The surface this nanobody covers is a patch of helix, strand and loop, rich in charged side chains, on a Nudix hydrolase domain-containing protein from the Parcubacteria group. All structures and binding effects described here are computed, and none has been measured.

Target sequence: MTEHKKSSAVVIFNDRGELALQLRAVHDDSFPSHWDFAAGGGIDEGEEEKQSAEREVHEELGVEVDAQFITRKHYTYQAWKPGVTRETDLWIYKVQHNGPFAPDLGEVEKIQFFGPEEIKKMMESGTKFHPEFVLTWNDGIVAKALE

Starting nanobody: QVQLQESGGGLVQAGGSLTLSCAVSGLTSNRYLLGWFRQAPGKEREFVAAIRLISRNTYYTDSVKGRFTISRDNAKNTVFLQMNSLKPEDTAVYYCAAIYRRRDGLTLDEDGVDYWGQGTQVTVSS

Predicted structure:
């Protein structure tokens, strides 16, 4: 079974070049306790992609931002639900923000800044990341956004 | 705790207008939608309209589009349903509702509602 969705994802950097990552809530229906983009989610009907990205940052992290478009990617991965393949059109944005954030603890267990080398080590050590983040990272999109 | 208190129900002639209000307290997340459901005698509660707290995006069931308008005040303590061009078919108990929007989807049926008000009767006479 294949599920199709349109989503926005937001990469947030501070002024030291570190990424904010969220840890997904332990009770999340999808990829619980996985690290993920700073913010993101489904794009509502009638909502522009940039509006979706900025809304997700506001709803999940409690801050208002002006997001800069990076790229759009089509990704396929195994959903958290067994036997489901997910195909996602992902609009990826970047934001520069030093925090602090006010995370919505219903969906976000915590948000924390990490340096890129630390993230690389976390992935190599088996730390769990949402597949969309892994795919985006492996495509070099985060490294390009830092340039 | 979340509390929802409806007001504004009553008797109105077909073609008339009525405004429902819902006083809201105790919400703990920016991800709630606030909205209205209605239940006619012998029927299940059905979705009418909803509004997001942050973006103010609105959602309507097809039978009320163009006639009903959902809104909220600047202080986000009250949600309103302006009902115009009322029909006898709009007669129902109207319930204020709070719906938590999950990251992967939004369910606008009664099973998706997290909190209900007590209901207010709207009667549209022919």
């Amino acid at each position: 079974m294949t599920e199709h969705k349109k989503s926005s994802a937001v990469v947030i950097f501070n002024d030291r070049g570190e990424l904010a990552l969220q840890l997904r809530a332990v009770h999340d229906d999808s990829f619980p306790s996985h690290w993920d983009f700073a913010a993101g989610g489904g794009i509502d009907e009638g909502e522009e992609e940039k509006q979706s990205a900025e809304r997700e940052v506001h709803e999940e992290l409690g801050v208002e931002v002006d997001a800069q478009f990076i790229t759009r990617k089509h990704y396929t991965y195994q959903a958290w639900k067994p036997g489901v393949t997910r195909e996602t059109d992902l609009w990826i944005y970047k934001v520069q923000h030093n925090g602090p954030f006010a995370p919505d603890l219903g969906e976000v267990e915590k948000i924390q800044f990490f340096g890129p080398e630390e993230i690389k080590k976390m992935m190599e050590s088996g730390t769990k990341f949402h597949p969309e983040f892994v795919l985006t990272w492996n495509d070099g999109i985060v490294a390009k956004a830092l340039e | 705790q979340v509390q929802l208190q409806e007001s504004g129900g009553g008797l109105v002639q077909a073609g008339g207008s009525l405004t429902l209000s819902c006083a809201v307290s105790g919400l703990t997340s920016n991800r709630y939608l606030l909205g209205w459901f209605r239940q006619a005698p012998g029927k299940e509660r059905e979705f009418v309209a909803a509004i997001r707290l942050i973006s103010r995006n609105t959602y309507y069931t097809d039978s009320v589009k163009g006639r009903f308008t959902i809104s909220r005040d600047n202080a986000k303590n009250t949600v309103f349903l302006q009902m115009n061009s009322l029909k006898p078919e709009d007669t129902a108990v109207y319930y204020c509702a709070a719906i938590y929007r999950r990251r992967d989807g939004l369910t606008l049926d009664e099973d998706g509602v997290d909190y209900w008000g007590q209901g207010t009767q709207v009667t549209v006479s022919s």

Numbering runs sequentially along each chain, without an antibody scheme. The binder meets the target through its loops CDR1, CDR2 and CDR3. Every edit is to the binder, and each round is compared with the current lead, initially the starting nanobody.

What happens in round 1, with tyrosine in place of Arg52 and glutamine in place of Ile54 in CDR2, plus histidine in place of both Arg101 and Asp104 in CDR3?

Prediction: Binding weakens greatly, and no reliable complex emerges. In the current lead, both arginines form salt bridges with target Asp44, and Arg52 also reaches target Glu59. Ile54 rests against target His58 and Glu59, while binder Asp104 hydrogen-bonds to target Ser30. Tyrosine and mostly uncharged histidine are probably poor substitutes beside acids.

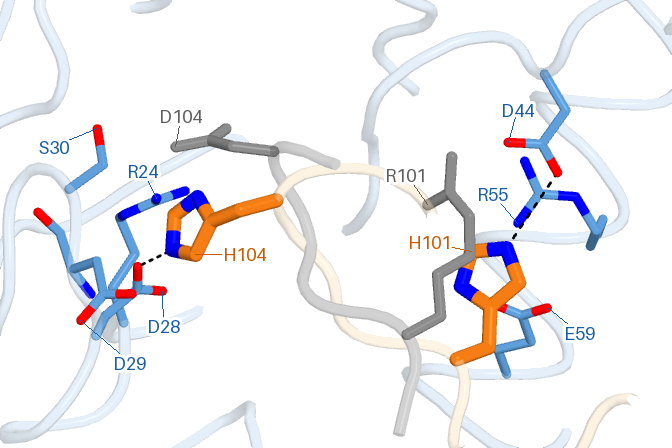
Histidine in place of Arg101 and Asp104, with old side chains gray, new ones orange, and target residues including Ser30, Asp44 and Glu59 blue. Here and below, any dashes link polar atoms that lie close in one sampled model; the discussion ignores those that don't recur across predictions.

How does round 2 fare, with only valine in place of Ile54?

Prediction: The edit is neutral and is not kept. Valine is one carbon smaller but lies against the same target helix residues, His58 and Glu59, so that carbon appears dispensable.

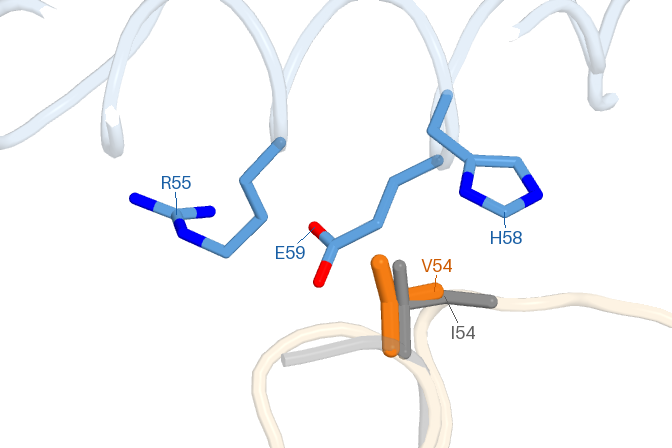
Valine in place of Ile54, beside target Arg55, His58 and Glu59.

What does leucine in place of Asn30, in CDR1, do in round 3?

Prediction: It strengthens binding, and this design becomes the current lead. Asparagine lies against target Glu59, whereas leucine covers His58 as well. Even charged helices expose nonpolar carbon, which leucine plausibly buries better. Nearby, binder Ile54 gains contact with target Arg55, and binder Asn57 hydrogen-bonds to target Asp44.

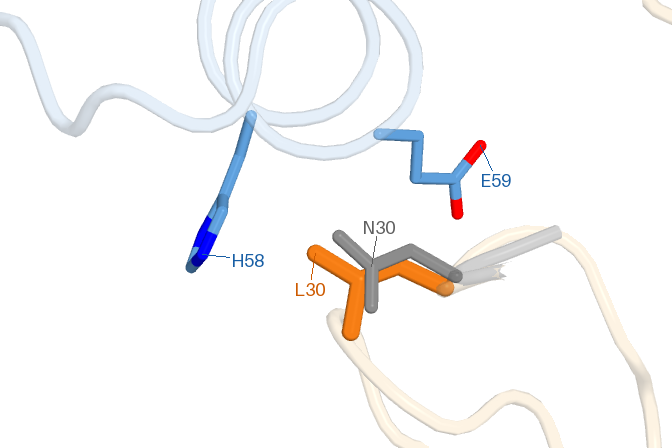
Leucine in place of Asn30, beside target His58 and Glu59.

Round 4 puts tryptophan in place of Tyr100, asparagine in place of Arg103 and glutamate in place of Asp104, all in CDR3. What follows?

Prediction: This is a far poorer binder, with no dependable placement on the target. Arg103 normally forms salt bridges with target Asp28, Glu60 and Glu107 and hydrogen-bonds to Gln22. Short, neutral asparagine is unlikely to span that network. Tyr100's hydrogen bond to target Asp104 is also at stake, while glutamate retains a negative charge that previously sat near target Asp28.

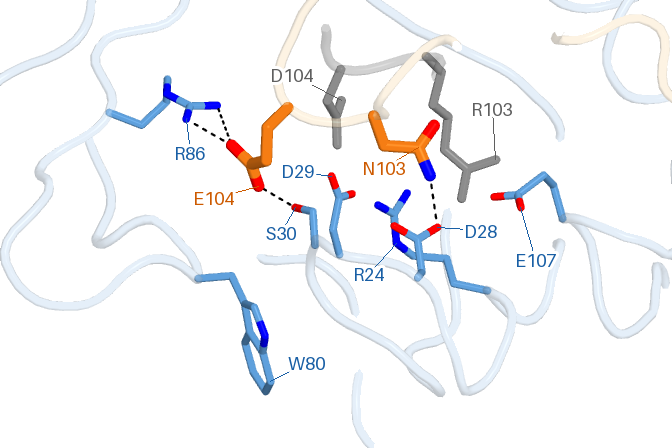
Asparagine in place of Arg103 and glutamate in place of Asp104, near target Arg24, Asp28 and Glu107.

What comes of threonine in place of Arg31 (CDR1), phenylalanine in place of Tyr100 and serine in place of Arg102 (CDR3) in round 5?

Prediction: The combination is strongly deleterious. Threonine still touches the target but gives up Arg31's salt bridges to target Glu56, Glu59, Glu60 and Glu107. Phenylalanine, lacking tyrosine's hydroxyl, makes no lasting contact. Serine gains a hydrogen bond to target Asp29, and binder Arg101 leaves target Asp44 for the helix glutamates, apparently without making up the loss.

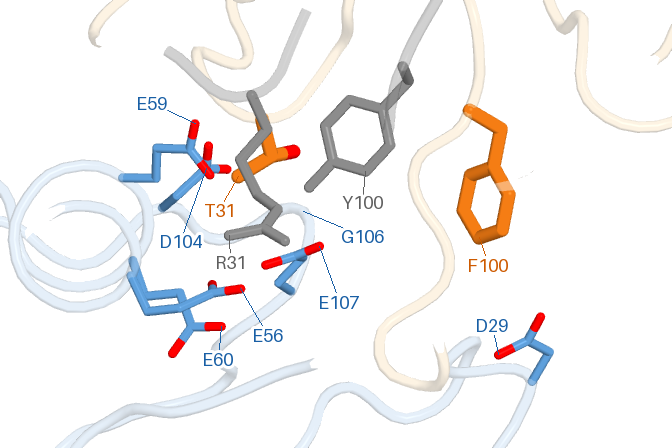
Threonine in place of Arg31 and phenylalanine in place of Tyr100, near target Glu56, Glu59, Glu60 and Glu107.

In round 6, what is the effect of glycine in place of Ser29, valine in place of Leu30, glutamate in place of Arg52 and leucine in place of Arg102?

Prediction: Binding is much weaker, and the binder's position becomes uncertain. Reversing the charge at 52 would set an acid against target Asp44 and Glu59, a likely source of repulsion. Glycine also lacks the hydroxyl of Ser29, which hydrogen-bonds to target Asp104, and valine has less reach than leucine.

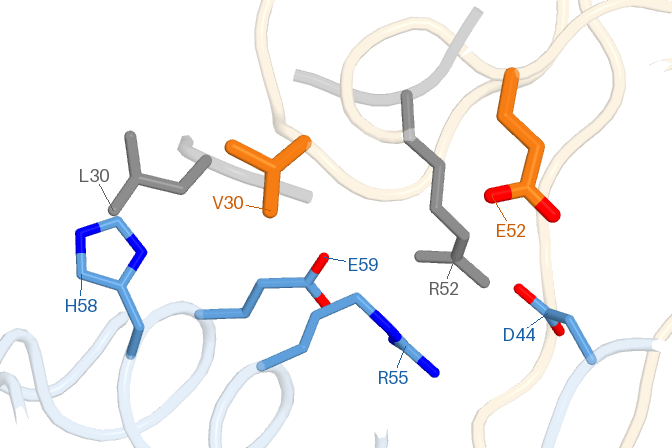
Glutamate in place of Arg52 and valine in place of Leu30, near target Asp44, Arg55, His58 and Glu59.

Where does round 7 land, with arginine in place of Ser29, asparagine in place of Arg31 and tryptophan in place of Arg103?

Prediction: It yields a far poorer binder that has no trustworthy pose. Arg31 and Arg103 both pair with target Glu60 and Glu107, and neither replacement is charged. A new arginine at 29 does not rescue the design, which suggests that the placement of charge matters.

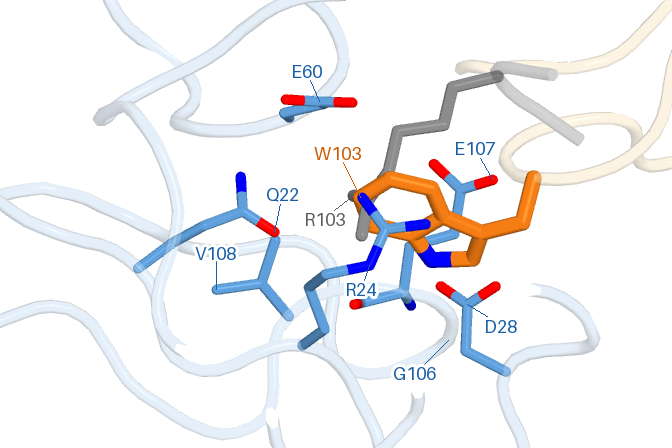
Tryptophan in place of Arg103, with the variant laid onto the earlier pose near target Gln22, Asp28, Glu60 and Glu107.

Round 8 has alanine in place of Ser29, valine in place of Leu30, asparagine in place of Tyr100 and glycine in place of Asp104. How does it compare?

Prediction: Binding weakens sharply, with no convincing complex, although every arginine remains. Ser29 and Tyr100 both hydrogen-bond to target Asp104, and the backbone of binder Asp104 bonds to target Lys5. Smaller side chains may lose these supports, and glycine may loosen CDR3.

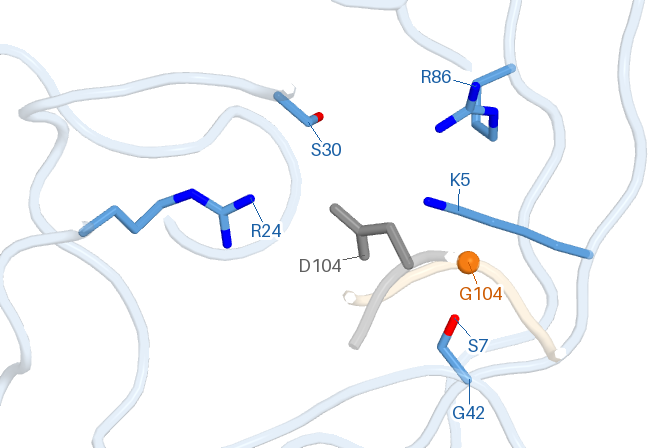
Glycine in place of Asp104, near target Lys5, Arg24 and Ser30.

What does valine in place of Ile54 do in round 9, now alongside Leu30?

Prediction: It is again neutral and is set aside. Valine keeps target His58 and Glu59 but loses Arg55, and binder Asn57 releases target Asp44. Meanwhile, binder Arg101 gains target Glu56 and the Gly42 backbone, so gains and losses may cancel.

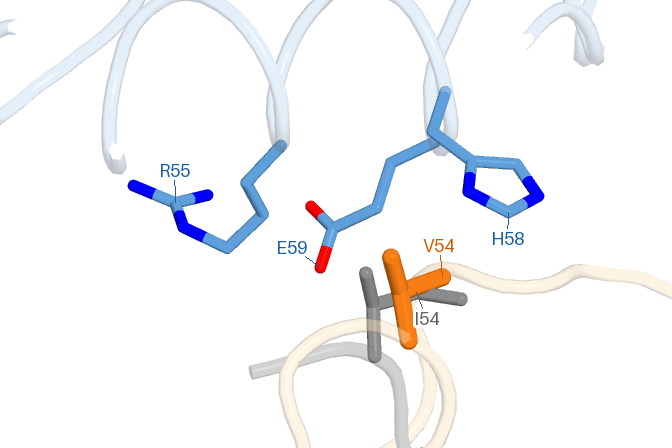
Valine in place of Ile54, with target Arg55, His58 and Glu59.

How does round 10 turn out, with methionine in place of Leu30, serine in place of Arg52, tryptophan in place of Ser55 and tyrosine in place of Arg102?

Prediction: The set is highly deleterious and leaves the binding geometry unresolved. Serine cannot reproduce Arg52's bridges to target Asp44 and Glu59. Tryptophan may also crowd the helix, where the small binder Ser55 lies against target Arg55.

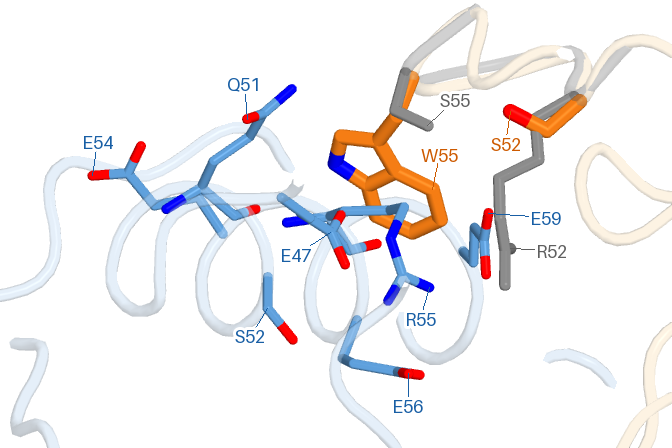
Tryptophan in place of Ser55 and serine in place of Arg52, with the variant laid onto the earlier pose near target Gln51, Arg55 and Glu59.

What about round 11, with glutamate in place of both Arg52 and Asn57, methionine in place of Tyr59 and alanine in place of Arg101?

Prediction: Binding is greatly weakened, and no credible pose is found. All the original residues engage target Asp44, the arginines through salt bridges and the others through hydrogen bonds. The edits remove those partners and introduce acids, probably turning attraction into repulsion.

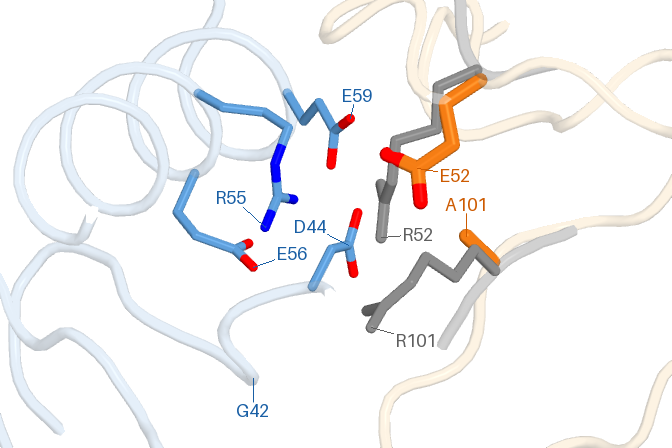
Glutamate in place of Arg52 and alanine in place of Arg101, with the variant laid onto the earlier pose near target Asp44, Glu56 and Glu59.

What results in round 12 from valine in place of Ile54, serine in place of Asn57, lysine in place of Arg102 and alanine in place of Asp114?

Prediction: This is a better binder, and all its edits pass into the current lead. Lysine forms a salt bridge with target Asp29, which Arg102 only grazes. Valine preserves the helix contacts, while binder positions 57 and 59 lose their hydrogen bonds to target Asp44. Binder Tyr100 shifts its hydrogen bond from target Asp104 to Glu107, and Arg101 gains target Glu56 and Gly42. Position 114 makes no stable contact, though removing an acid may suit this acidic surface. The new bridge is a plausible contributor, but its effect is not isolated.

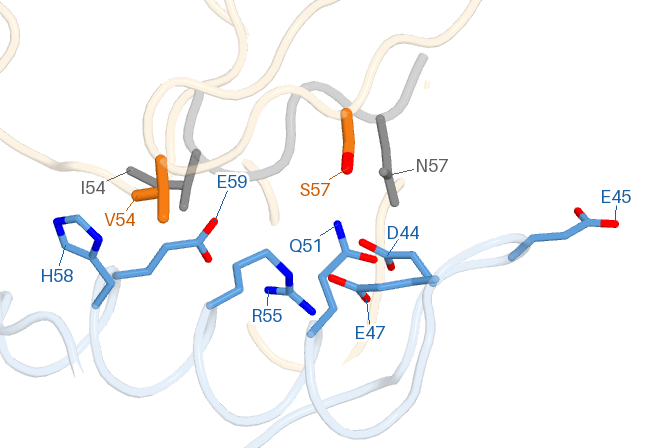
Valine in place of Ile54 and serine in place of Asn57, near target Asp44, Gln51, Arg55 and His58.

Round 13 brings threonine in place of Leu30, phenylalanine in place of Tyr100 and asparagine in place of both Arg101 and Asp104. What is the result?

Prediction: Binding falls steeply, and the complex cannot be modelled reliably. Asparagine lacks the charge that ties Arg101 to target Asp44 and Glu56. Phenylalanine cannot supply Tyr100's hydrogen bond to target Glu107, and threonine offers the helix less nonpolar surface. Any of these could contribute.

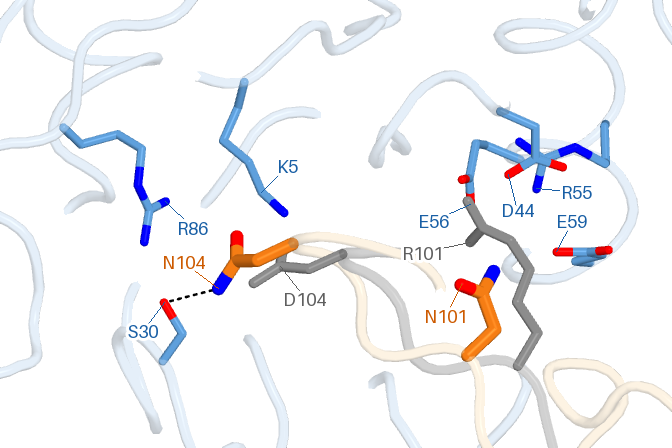
Asparagine in place of Arg101 and Asp104, near target Lys5, Asp44 and Glu56.

What happens in round 14, with glycine in place of Ser55 in CDR2, plus threonine in place of Asp109 and glutamate in place of Asp111 in CDR3?

Prediction: The edits are beneficial and carry forward into the current lead. The contacts do not explain why: Ser55 only brushes target Gln51, and none of the new residues touches the target consistently. Altered loop shape or reduced negative charge might be responsible.

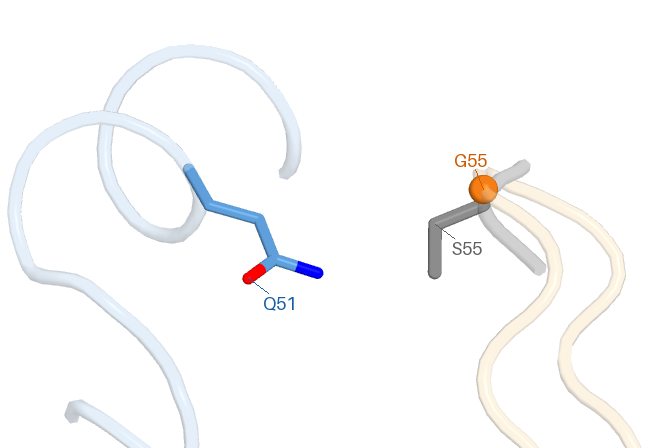
Glycine in place of Ser55, near target Gln51.

How does round 15 go, with lysine in place of Arg31, glutamate in place of Val54 and arginine in place of Leu106 in CDR3?

Prediction: The design is a much poorer binder. Lysine keeps the bridges to target Glu56, Glu59 and Glu107 but misses Glu60, perhaps because its tip is narrower than arginine's. Glu54 gains a hydrogen bond to target His58 yet puts an acid beside Glu59, and Arg106 hardly reaches the target. Binder Arg101 also loses target Asp44 and Gly42, and Tyr100 loses its bond to target Glu107.

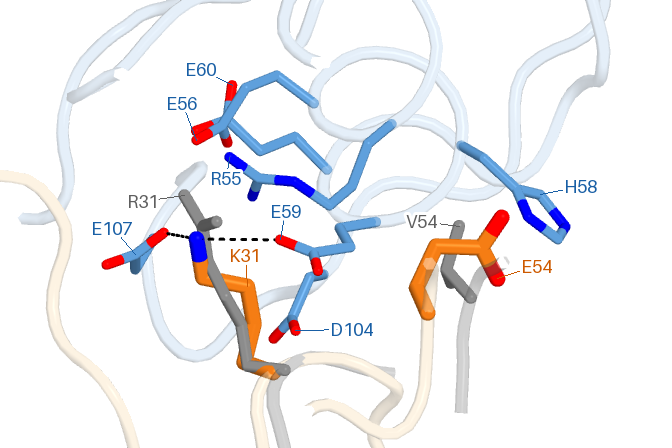
Lysine in place of Arg31 and glutamate in place of Val54, near target His58, Glu59, Glu60 and Glu107.

In round 16, what follows from lysine in place of both Leu30 and Arg31, glutamate in place of Arg52 and glutamine in place of Val54?

Prediction: These edits weaken binding severely, leaving no well-defined pose. Polar side chains replace the nonpolar pair on target His58 and Glu59, and an acid again takes the position facing target Asp44. The extra lysine at 30 evidently cannot compensate.

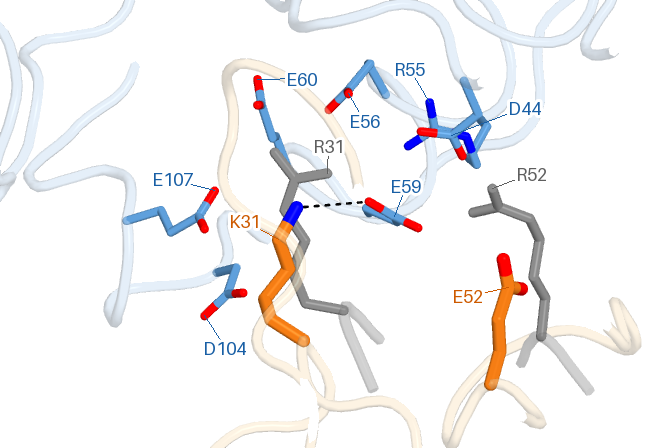
Lysine in place of Arg31 and glutamate in place of Arg52, near target Asp44, Glu56, Glu59 and Glu60.

What does round 17 give, with histidine in place of Tyr100, isoleucine in place of Arg101, arginine in place of Lys102 and tyrosine in place of Arg103?

Prediction: It gives a far poorer binder. Histidine preserves the hydrogen bond to target Glu107, but the salt bridges from positions 101 to 103 all vanish. Tyr103 lies against target Arg24 and hydrogen-bonds to Asp36, seemingly a poor exchange. Binder Arg31 also loses its bridges to target Glu59 and Glu107, suggesting that the loops position each other.

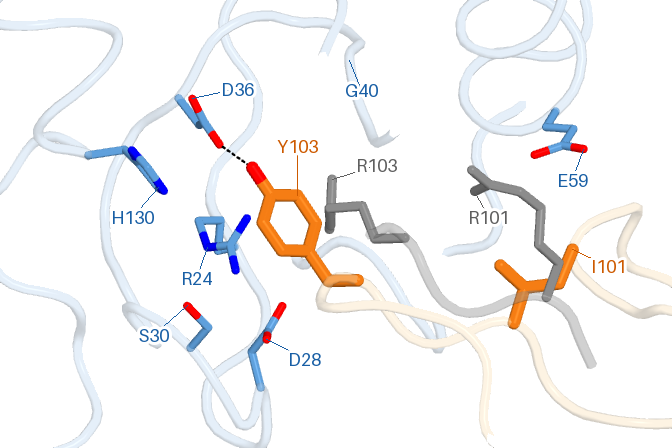
Tyrosine in place of Arg103 and isoleucine in place of Arg101, near target Arg24, Asp28, Asp36 and Glu59.

What comes of phenylalanine in place of Tyr100, serine in place of Arg103, arginine in place of Gly105 and tyrosine in place of Leu106 in round 18?

Prediction: The effect is strongly deleterious. Serine merely skims the target loop from Asp28 to Ser30, and phenylalanine touches target Glu107 without a hydrogen bond. Arg105 and Tyr106 find no lasting partners, so the relocated charge does not appear to replace Arg103. Binder Arg31 also loses its bridges to target Glu56 and Glu59.

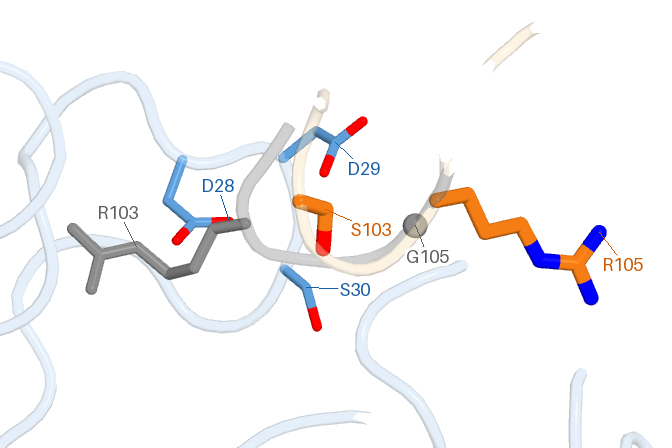
Serine in place of Arg103 and arginine in place of Gly105, with the old binder laid onto the new pose near target Asp28, Asp29 and Ser30.

The best design overall comes from round 14 and carries Leu30, Val54, Gly55, Ser57, Lys102, Thr109, Glu111 and Ala114. It is a far better predicted binder than the start, though its modelled interface is only moderately certain.

Final nanobody: QVQLQESGGGLVQAGGSLTLSCAVSGLTSLRYLLGWFRQAPGKEREFVAAIRLVGRSTYYTDSVKGRFTISRDNAKNTVFLQMNSLKPEDTAVYYCAAIYRKRDGLTLTEEGVAYWGQGTQVTVSS

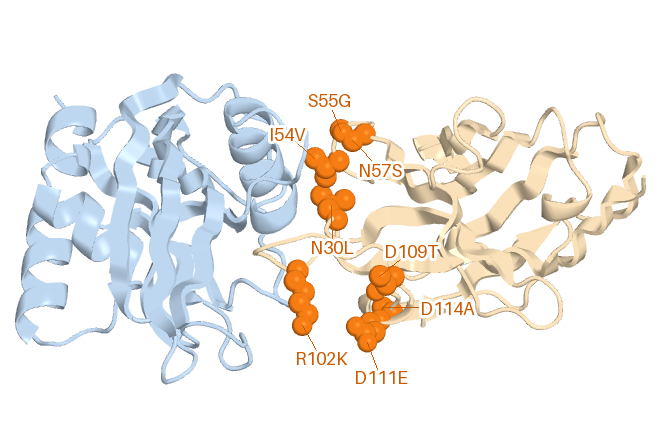
The final complex, with the target pale blue, the binder pale orange and side chains that differ from the start as orange spheres.

For this target, the predictions favor long, positive side chains aimed at its acids. Binder Arg31 meets the helix glutamates and Glu107, Arg52 and Arg101 share target Asp44, and Arg103 links target Asp28, Glu60 and Gln22. These arginines stay put even with the target's own Arg24 and Arg55 nearby. Every variant replacing one fares far worse, though always alongside other edits.

Around that core, the predictions favor leucine at binder position 30, the only gain traced to a single edit, and valine or isoleucine at 54, both covering target His58 and Glu59. They also support keeping Ser29 and Tyr100 as hydrogen-bond donors to the target's Asp104 to Glu107 loop, Lys102 opposite target Asp29, and a small residue at 55. They argue against acids at 52 or 54, against replacing binder Asp104 without testing it alone, and against expecting a positive charge elsewhere to stand in for a well-placed arginine.